The site on this target, DNA polymerase III subunits gamma and tau from Alphaproteobacteria, mixes two kinds of chemistry. Leucines and phenylalanines offer greasy surface to bury, while the arginines among them need water or polar partners. A binder has to cover the first without stranding the second.

The target sequence: MRFSTKEDIEAPIEHVFASVTDFDGFERQALRRGAEVQRHDAYGKPGIGSEWNLKFKFRGRMREVYARMTEFEAPNGFVTATEAGGLEGDVALELVALSPRRTRMQVSVDLKARTLAGRLLVQSLKFARGNLNKRFANRTWQFAQDVERKYKESA

The starting design, a 67-residue minibinder with three helices: MSKIEKLWELMANFFANDFDEDSLDKILDLIDKLLEETDDEEEREVLKDMTSLLTFYIIFDDFFSIQ

Predicted complex (target, then binder):
Amino acid sequence: MRFSTKEDIEAPIEHVFASVTDFDGFERQALRRGAEVQRHDAYGKPGIGSEWNLKFKFRGRMREVYARMTEFEAPNGFVTATEAGGLEGDVALELVALSPRRTRMQVSVDLKARTLAGRLLVQSLKFARGNLNKRFANRTWQFAQDVERKYKESA
Amino acid sequence: MSKIEKLWELMANFFANDFDEDSLDKILDLIDKLLEETDDEEEREVLKDMTSLLTFYIIFDDFFSIQ
Repeated sequence: MRFSTKEDIEAPIEHVFASVTDFDGFERQALRRGAEVQRHDAYGKPGIGSEWNLKFKFRGRMREVYARMTEFEAPNGFVTATEAGGLEGDVALELVALSPRRTRMQVSVDLKARTLAGRLLVQSLKFARGNLNKRFANRTWQFAQDVERKYKESA
Repeated sequence: MSKIEKLWELMANFFANDFDEDSLDKILDLIDKLLEETDDEEEREVLKDMTSLLTFYIIFDDFFSIQ
């Protein structure tokens, strides 16, 4: 099952890319929320081969997620392979400069399952696909607005 | 209707009806209870996959809601 959305951001592609790859910032936010975050950069910096292990408590329950960077091309985008239990999510982020100060961001999530039970679960979500895509698009839009606001405040 | 089937219905309604947080809490509580009670490995696998799906939802929602 695949979700995709596009947002236009009034900021240069280099600013947008720095914002979406601010992994130190994302990790600090997770730590403030009480998560355990471990990152290993195979080549000493964020890029292909970077891995994350997140352990966090949500509503009193421990959750664990693993992520690995599988594609990374500054300033155009990246792909991560994420997994939790028998479910996998490929998150792809692509940037295109529309002009020197305008960037199109496309975010895609491809949800897959390794187990038969997980495949049936993912298939059952097709009736909620519209609501899931709407929420995905709304969250992506909120993030894009924040990126644009921070650029304008720093310009 | 089995407990697993009821859980499926609750999850389907959660995703269809604006992601109500009270419903999410009920779903998570029921999953945890069933994981402690079940000795059926097939049920355990389904419950773990449901937890994983909610985990992806939580991380996605959280990832894009902070900035």

Every structure here, and every gain, loss or draw, is computed rather than measured. Each design mutates the incumbent, the best binder so far.

The binder's last residue, Gln67, rests against target Asp146. How does Gln67→Asn affect predicted binding?

Prediction: Neutral; modelled binding is unaltered. The shorter amide only grazes target Phe143 and Asp146, suggesting that the original contact contributes little.

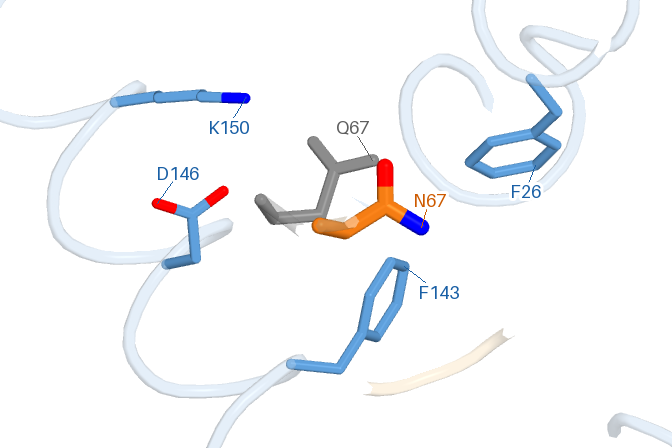
Gln67→Asn near target Phe143 and Asp146, with the old side chain gray, the new one orange and target residues blue. Here and below, any dashes link polar atoms that lie close in one sampled model; a bond that most other predictions lack is treated as absent in the text.

Is Phe19→Leu/Ile59→Phe/Phe64→Ile/Gln67→Asn predicted to bind more weakly than the incumbent, or more strongly? On the target, Phe19 touches Asn131, Leu132 and Arg135; Ile59 touches Phe56 and Val65; Phe64 meets Arg139 and Phe143; and Gln67 meets Asp146.

Prediction: More strongly, most likely, and this becomes the incumbent. Phe59 keeps its predecessor's partners and adds target Leu54, while the other new residues make no lasting contact. Binder Asp18 and Asp22 gain salt bridges to target Arg135 and Arg59. Fuller hydrophobic packing may help, but no single mutation can take the credit.

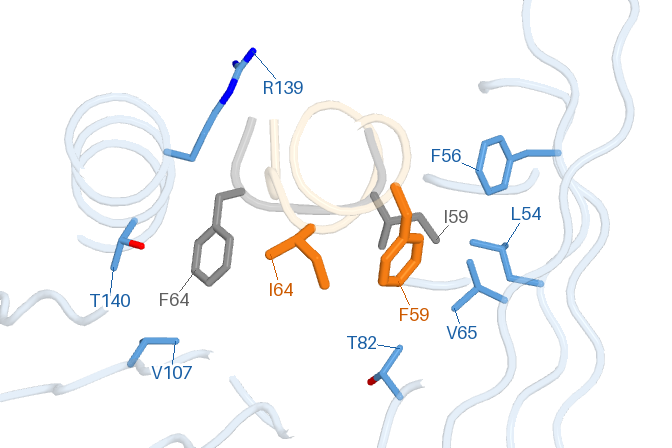
Ile59→Phe and Phe64→Ile with target Leu54, Phe56, Val65 and Arg139.

Tyr57, in the binder's third helix, lies against target Leu132. What affinity change is expected for Tyr57→Gln?

Prediction: A large decrease. The complex can no longer be modelled reliably. Glutamine is polar too, so the missing ingredient is probably the ring's broad surface.

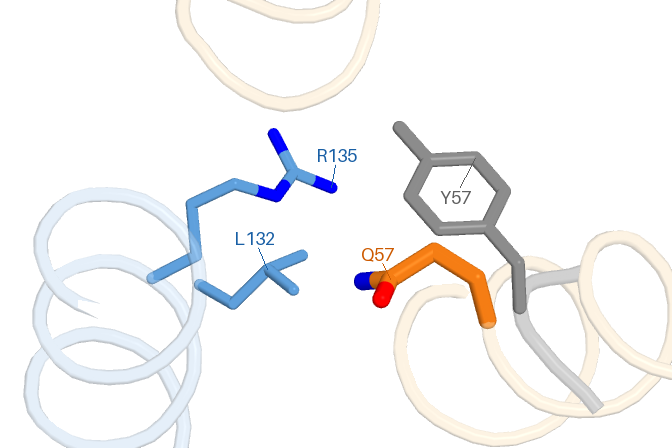
Tyr57→Gln beside target Leu132 and Arg135.

Further along that helix, Asp61 forms salt bridges with target Arg135 and Arg139. What does Asp61→Arg do to modelled binding?

Prediction: Binding is computed to stay about level. The arginine merely brushes those residues and target Phe58. The contacts do not explain why reversing the charge costs so little.

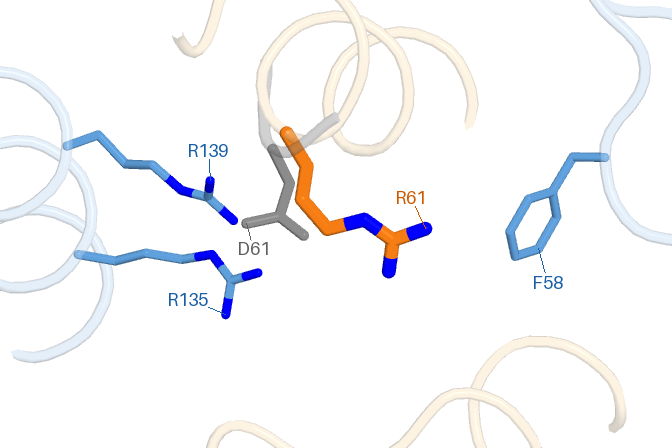
Asp61→Arg with target Phe58, Arg135 and Arg139.

Phe15, in the first helix, touches target Leu125 and makes a backbone hydrogen bond to Asn131. Is Phe15→Val expected to bind more weakly or more strongly?

Prediction: Far more weakly, most likely, with no dependable binding arrangement. Valine is probably too short to replace the ring, and its branching suits a helix poorly.

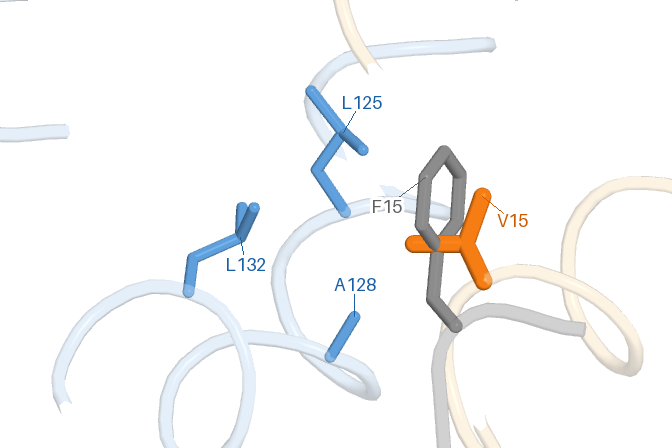
Phe15→Val near target Leu125, Ala128 and Leu132.

What is the expected affinity change for Asp18→Glu/Ile66→Val? Both sit in binder loops, Asp18 pairing with target Arg135 and Ile66 touching target Phe26.

Prediction: None to speak of. Glu18 loses the salt bridge and Val66 meets target Arg33 instead, so neither old contact looks essential.

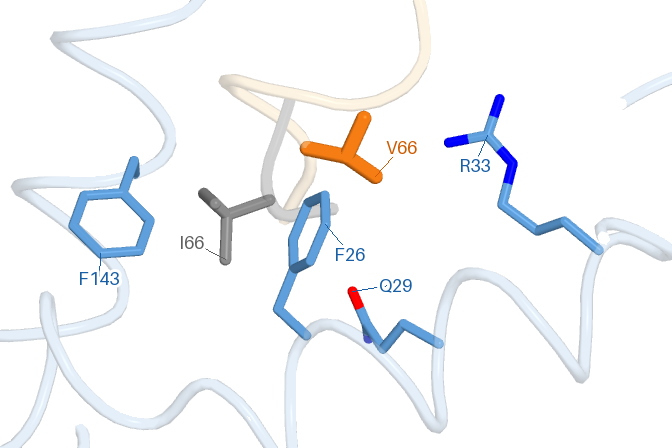
Ile66→Val among target Phe26, Gln29 and Arg33.

Ser65, in the binder's tail, only skims target Arg33, Arg139 and Gln142. How would you characterise the effect of Ser65→Phe?

Prediction: Favourable; modelled binding improves, and the mutation is kept. The binder shifts, and the ring settles against target Val107, Arg139, Thr140 and Phe143. It probably buries nonpolar surface that serine could not cover.

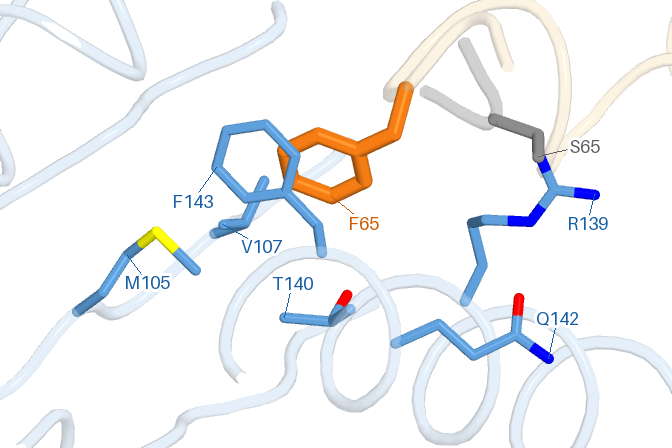
Ser65→Phe with target Val107, Arg139, Thr140 and Phe143.

Ser52, in the third helix, hydrogen-bonds to target Arg63 and touches Leu87. Is Ser52→Glu predicted to be the weaker binder or the stronger?

Prediction: Weaker, most likely. Glu52 forms a salt bridge with Arg63 and touches target Gly85 and Leu87, but binder Glu21 loses its bridge to target Arg59. A larger side chain may crowd this spot and disturb contacts elsewhere.

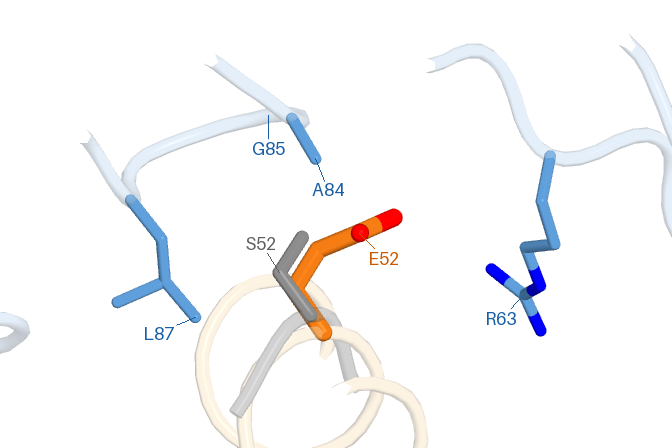
Ser52→Glu beside target Arg63, Gly85 and Leu87.

Neighbouring Leu53 sits among target Leu87, Leu121, Val122 and Leu125. What should Leu53→Ile do to computed affinity?

Prediction: A decrease is expected. Isoleucine loses Leu121, and binder Leu24 and Leu28 lose contacts too. The isomer seems to fit less well in this particular arrangement.

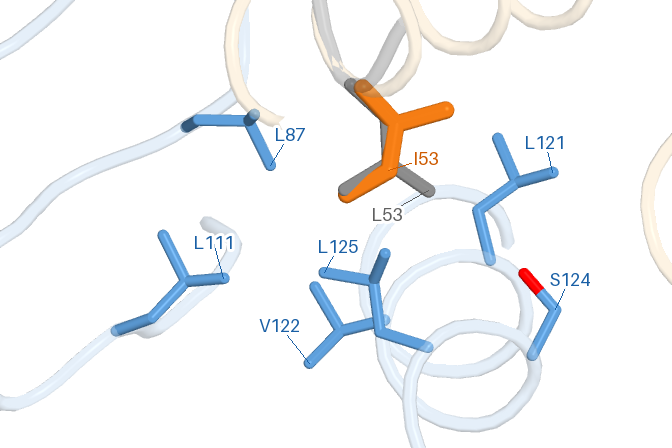
Leu53→Ile among target Leu87, Leu121, Val122 and Leu125.

How does Lys48→Gln/Asp49→Leu/Phe59→Gln/Ile66→Thr affect predicted binding? On the target, Lys48 grazes Arg63, Asp49 hydrogen-bonds to the Gly86 backbone, Phe59 now touches Phe56 and Phe58, and Ile66 meets Gln29 and Ala30.

Prediction: Neutral; computed binding holds steady. Leu49 trades the hydrogen bond for contact with target Gly86, Leu87, Gly118 and Leu121, while Gln59 retains only Phe58. Gln48 stays peripheral, and Thr66 meets target Gln29 and Arg33. Gains and losses may cancel.

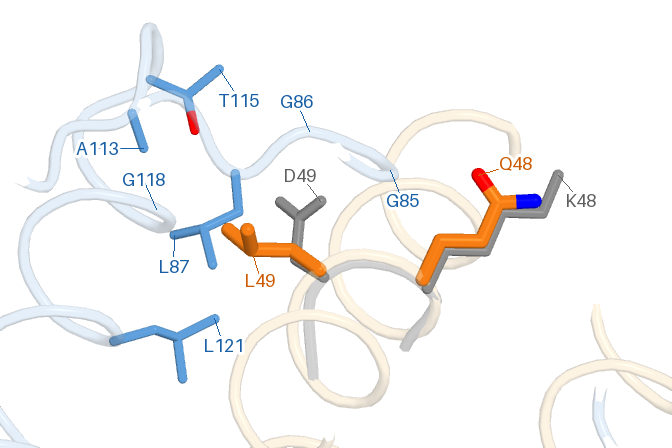
Asp49→Leu and Lys48→Gln near target Gly85, Gly86, Leu87 and Leu121.

Asp32, in the second helix, forms a salt bridge with target Arg61. Would Asp32→Gln be expected to weaken binding or strengthen it?

Prediction: Weaken it, most likely. Glutamine still hydrogen-bonds to Arg61, but binder Leu28 loses touch with that arginine. A neutral amide is apparently a poor substitute for the negative charge.

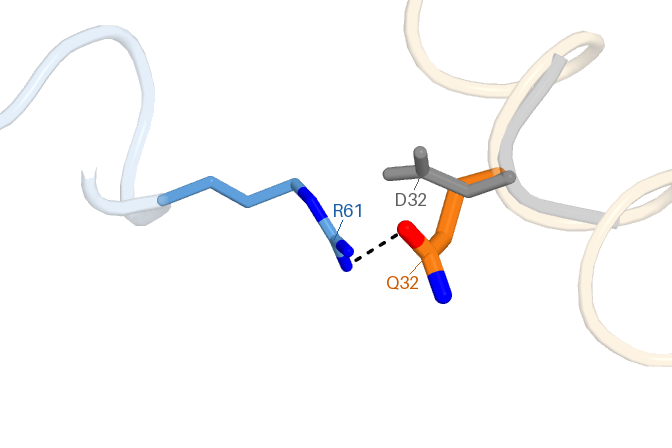
Asp32→Gln facing target Arg61.

Binder Phe15 now lies across target Ser124, Leu125 and Ala128. What affinity change is expected for Phe15→Met?

Prediction: A decrease. Methionine keeps Leu125 and makes a backbone hydrogen bond to target Asn131, but loses the other partners. Together with the valine result, this suggests that the position needs a large, flat hydrophobe.

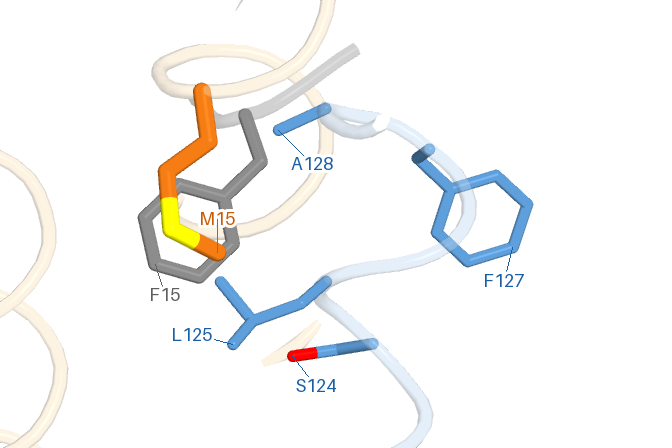
Phe15→Met with target Ser124, Leu125 and Ala128.

Binder Ile58 touches target Phe58 and makes a backbone hydrogen bond to Arg135, while Asn67 has no settled partner. What is the effect of Ile58→Met/Asn67→Leu?

Prediction: Neutral; modelled binding is much the same. Met58 preserves both interactions, and Leu67 finds target Thr82 to no evident benefit.

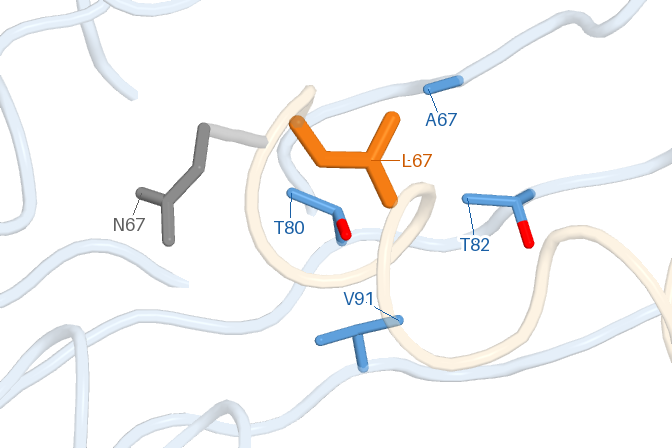
Asn67→Leu near target Thr80, Thr82 and Val91, with the old binder laid onto the new pose.

Is Ala12→Met/Leu53→Lys/Ile58→Val/Phe65→Met predicted to bind more weakly or more strongly? On the target, Ala12 touches Phe127, Leu53 the cluster around Leu87, Ile58 the ring of Phe58, and Phe65 the patch around Val107 and Phe143.

Prediction: Much more weakly, most likely; no trustworthy complex emerges. Putting lysine among leucines and removing the ring at 65 are both plausible causes, but these mutations cannot be separated.

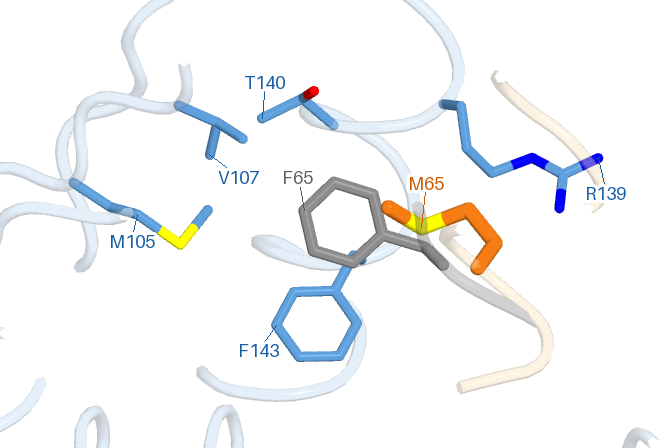
Phe65→Met near target Val107, Arg139 and Phe143, with the variant laid onto the earlier design's pose.

The binder's Phe56, in the third helix, touches target Leu111 and Leu125. What affinity change is expected for Phe56→Met?

Prediction: An increase, giving a new incumbent. Methionine lies along target Thr82, Glu83, Ala84 and Glu88, and the binder shifts, bringing its Phe15 against target Leu132. A flexible chain may let the helix settle better than a rigid ring does.

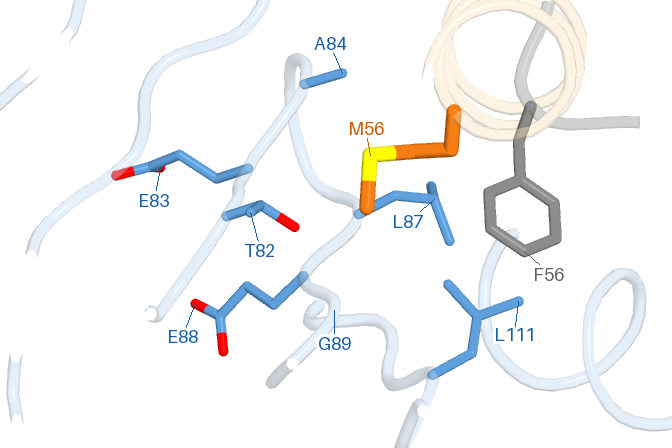
Phe56→Met with target Thr82, Glu83, Ala84, Glu88 and Leu111.

Binder Thr51 hardly reaches target Arg63, and Asn67 now touches target Phe143. How does Thr51→Asp/Asn67→Gln affect modelled binding?

Prediction: Favourably; computed binding improves, and both are carried forward. Asp51 forms a salt bridge with Arg63, Gln67 adds target Asp146, and binder Asp18 regains its bridge to target Arg135. The acid is an appealing explanation, since the amide swap at 67 made little difference earlier, but it is not tested alone.

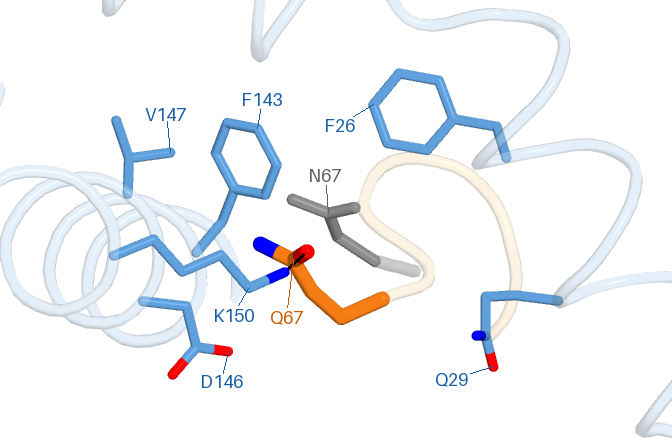
Asn67→Gln near target Phe143, Asp146 and Lys150.

Binder Ser52 now hydrogen-bonds to the backbone of target Ala84 and touches Leu87. Is Ser52→Ile expected to be weaker than the incumbent, or stronger?

Prediction: Far weaker, most likely. Isoleucine touches target Arg63, Ala84 and Leu87 but cannot make the hydrogen bond. The binder moves, and its Asp18 parts from target Arg135. As with glutamate, the likely problem is bulk where a small hydroxyl fits.

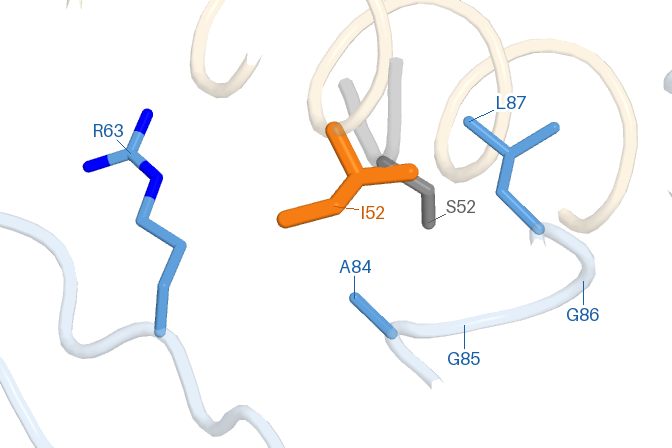
Ser52→Ile beside target Arg63, Ala84 and Leu87.

Ala16, in the first helix, touches target Ala128. What should Ala16→Met do to predicted affinity?

Prediction: No appreciable change is expected. Methionine leans on target Phe127 instead, suggesting that there is room here but little to gain.

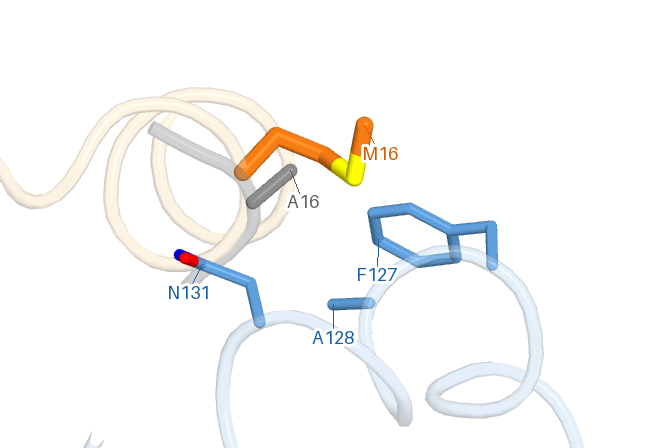
Ala16→Met near target Phe127, Ala128 and Asn131.

What is the effect of Asp25→Ala/Leu53→Ile? Asp25, in the second helix, forms salt bridges with target Arg59 and Arg61, while Leu53 now touches target Leu87 and Leu125.

Prediction: Neutral; modelled binding is essentially unaltered. Ala25 still touches Arg59 but gives up the bridges, perhaps covered by neighbouring acids. Ile53 meets target Leu87, Leu121 and Val122. Its earlier penalty may depend on how the binder sits, or be offset here by Ala25.

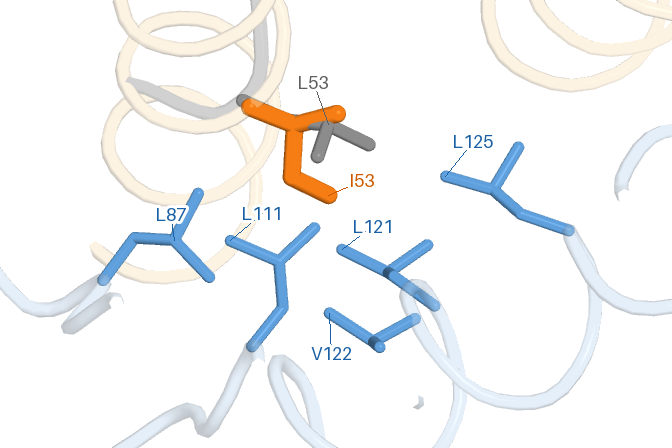
Leu53→Ile with target Leu87, Leu121, Val122 and Leu125.

The best design overall carries Phe19→Leu/Thr51→Asp/Phe56→Met/Ile59→Phe/Phe64→Ile/Ser65→Phe, with position 67 back to glutamine. It is predicted to bind far better than the start, through a confidently modelled interface.

Its sequence: MSKIEKLWELMANFFANDLDEDSLDKILDLIDKLLEETDDEEEREVLKDMDSLLTMYIFFDDFIFIQ

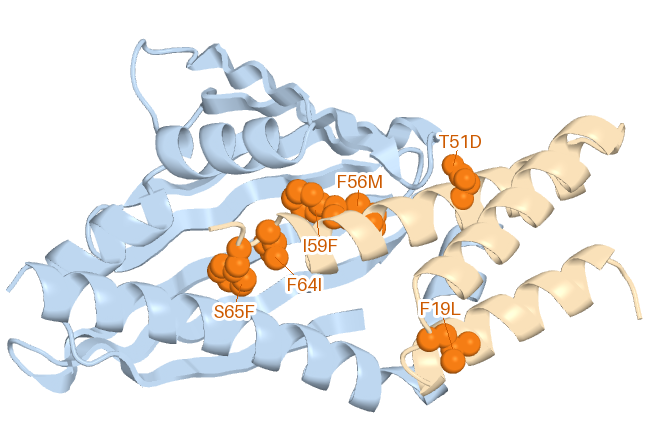
The final complex, with the target pale blue, the binder pale orange and side chains that differ from the start as orange spheres.

For this target, the predictions favour aromatic anchors on the binder: Phe15 against target Leu125 and Leu132, Tyr57 against Leu132, and Phe65 in the patch formed by Val107, Arg139, Thr140 and Phe143. Along the third helix they favour a small serine at 52 beside target Ala84, an aliphatic residue at 53 against Leu87, preferably leucine, and flexible methionine at 56. Phe59 covers target Leu54, Phe56 and Val65, though its own contribution is unproven.

Acids suit the target's arginines, most clearly binder Asp32 facing Arg61, and possibly Asp51 facing Arg63. The salt bridges from binder positions 18, 25 and 61 look more dispensable, and positions 16, 66 and 67 tolerate change. The computed results argue against replacing the rings at 15 or 57, enlarging 52, neutralising 32 and, more tentatively, burying a charge at 53.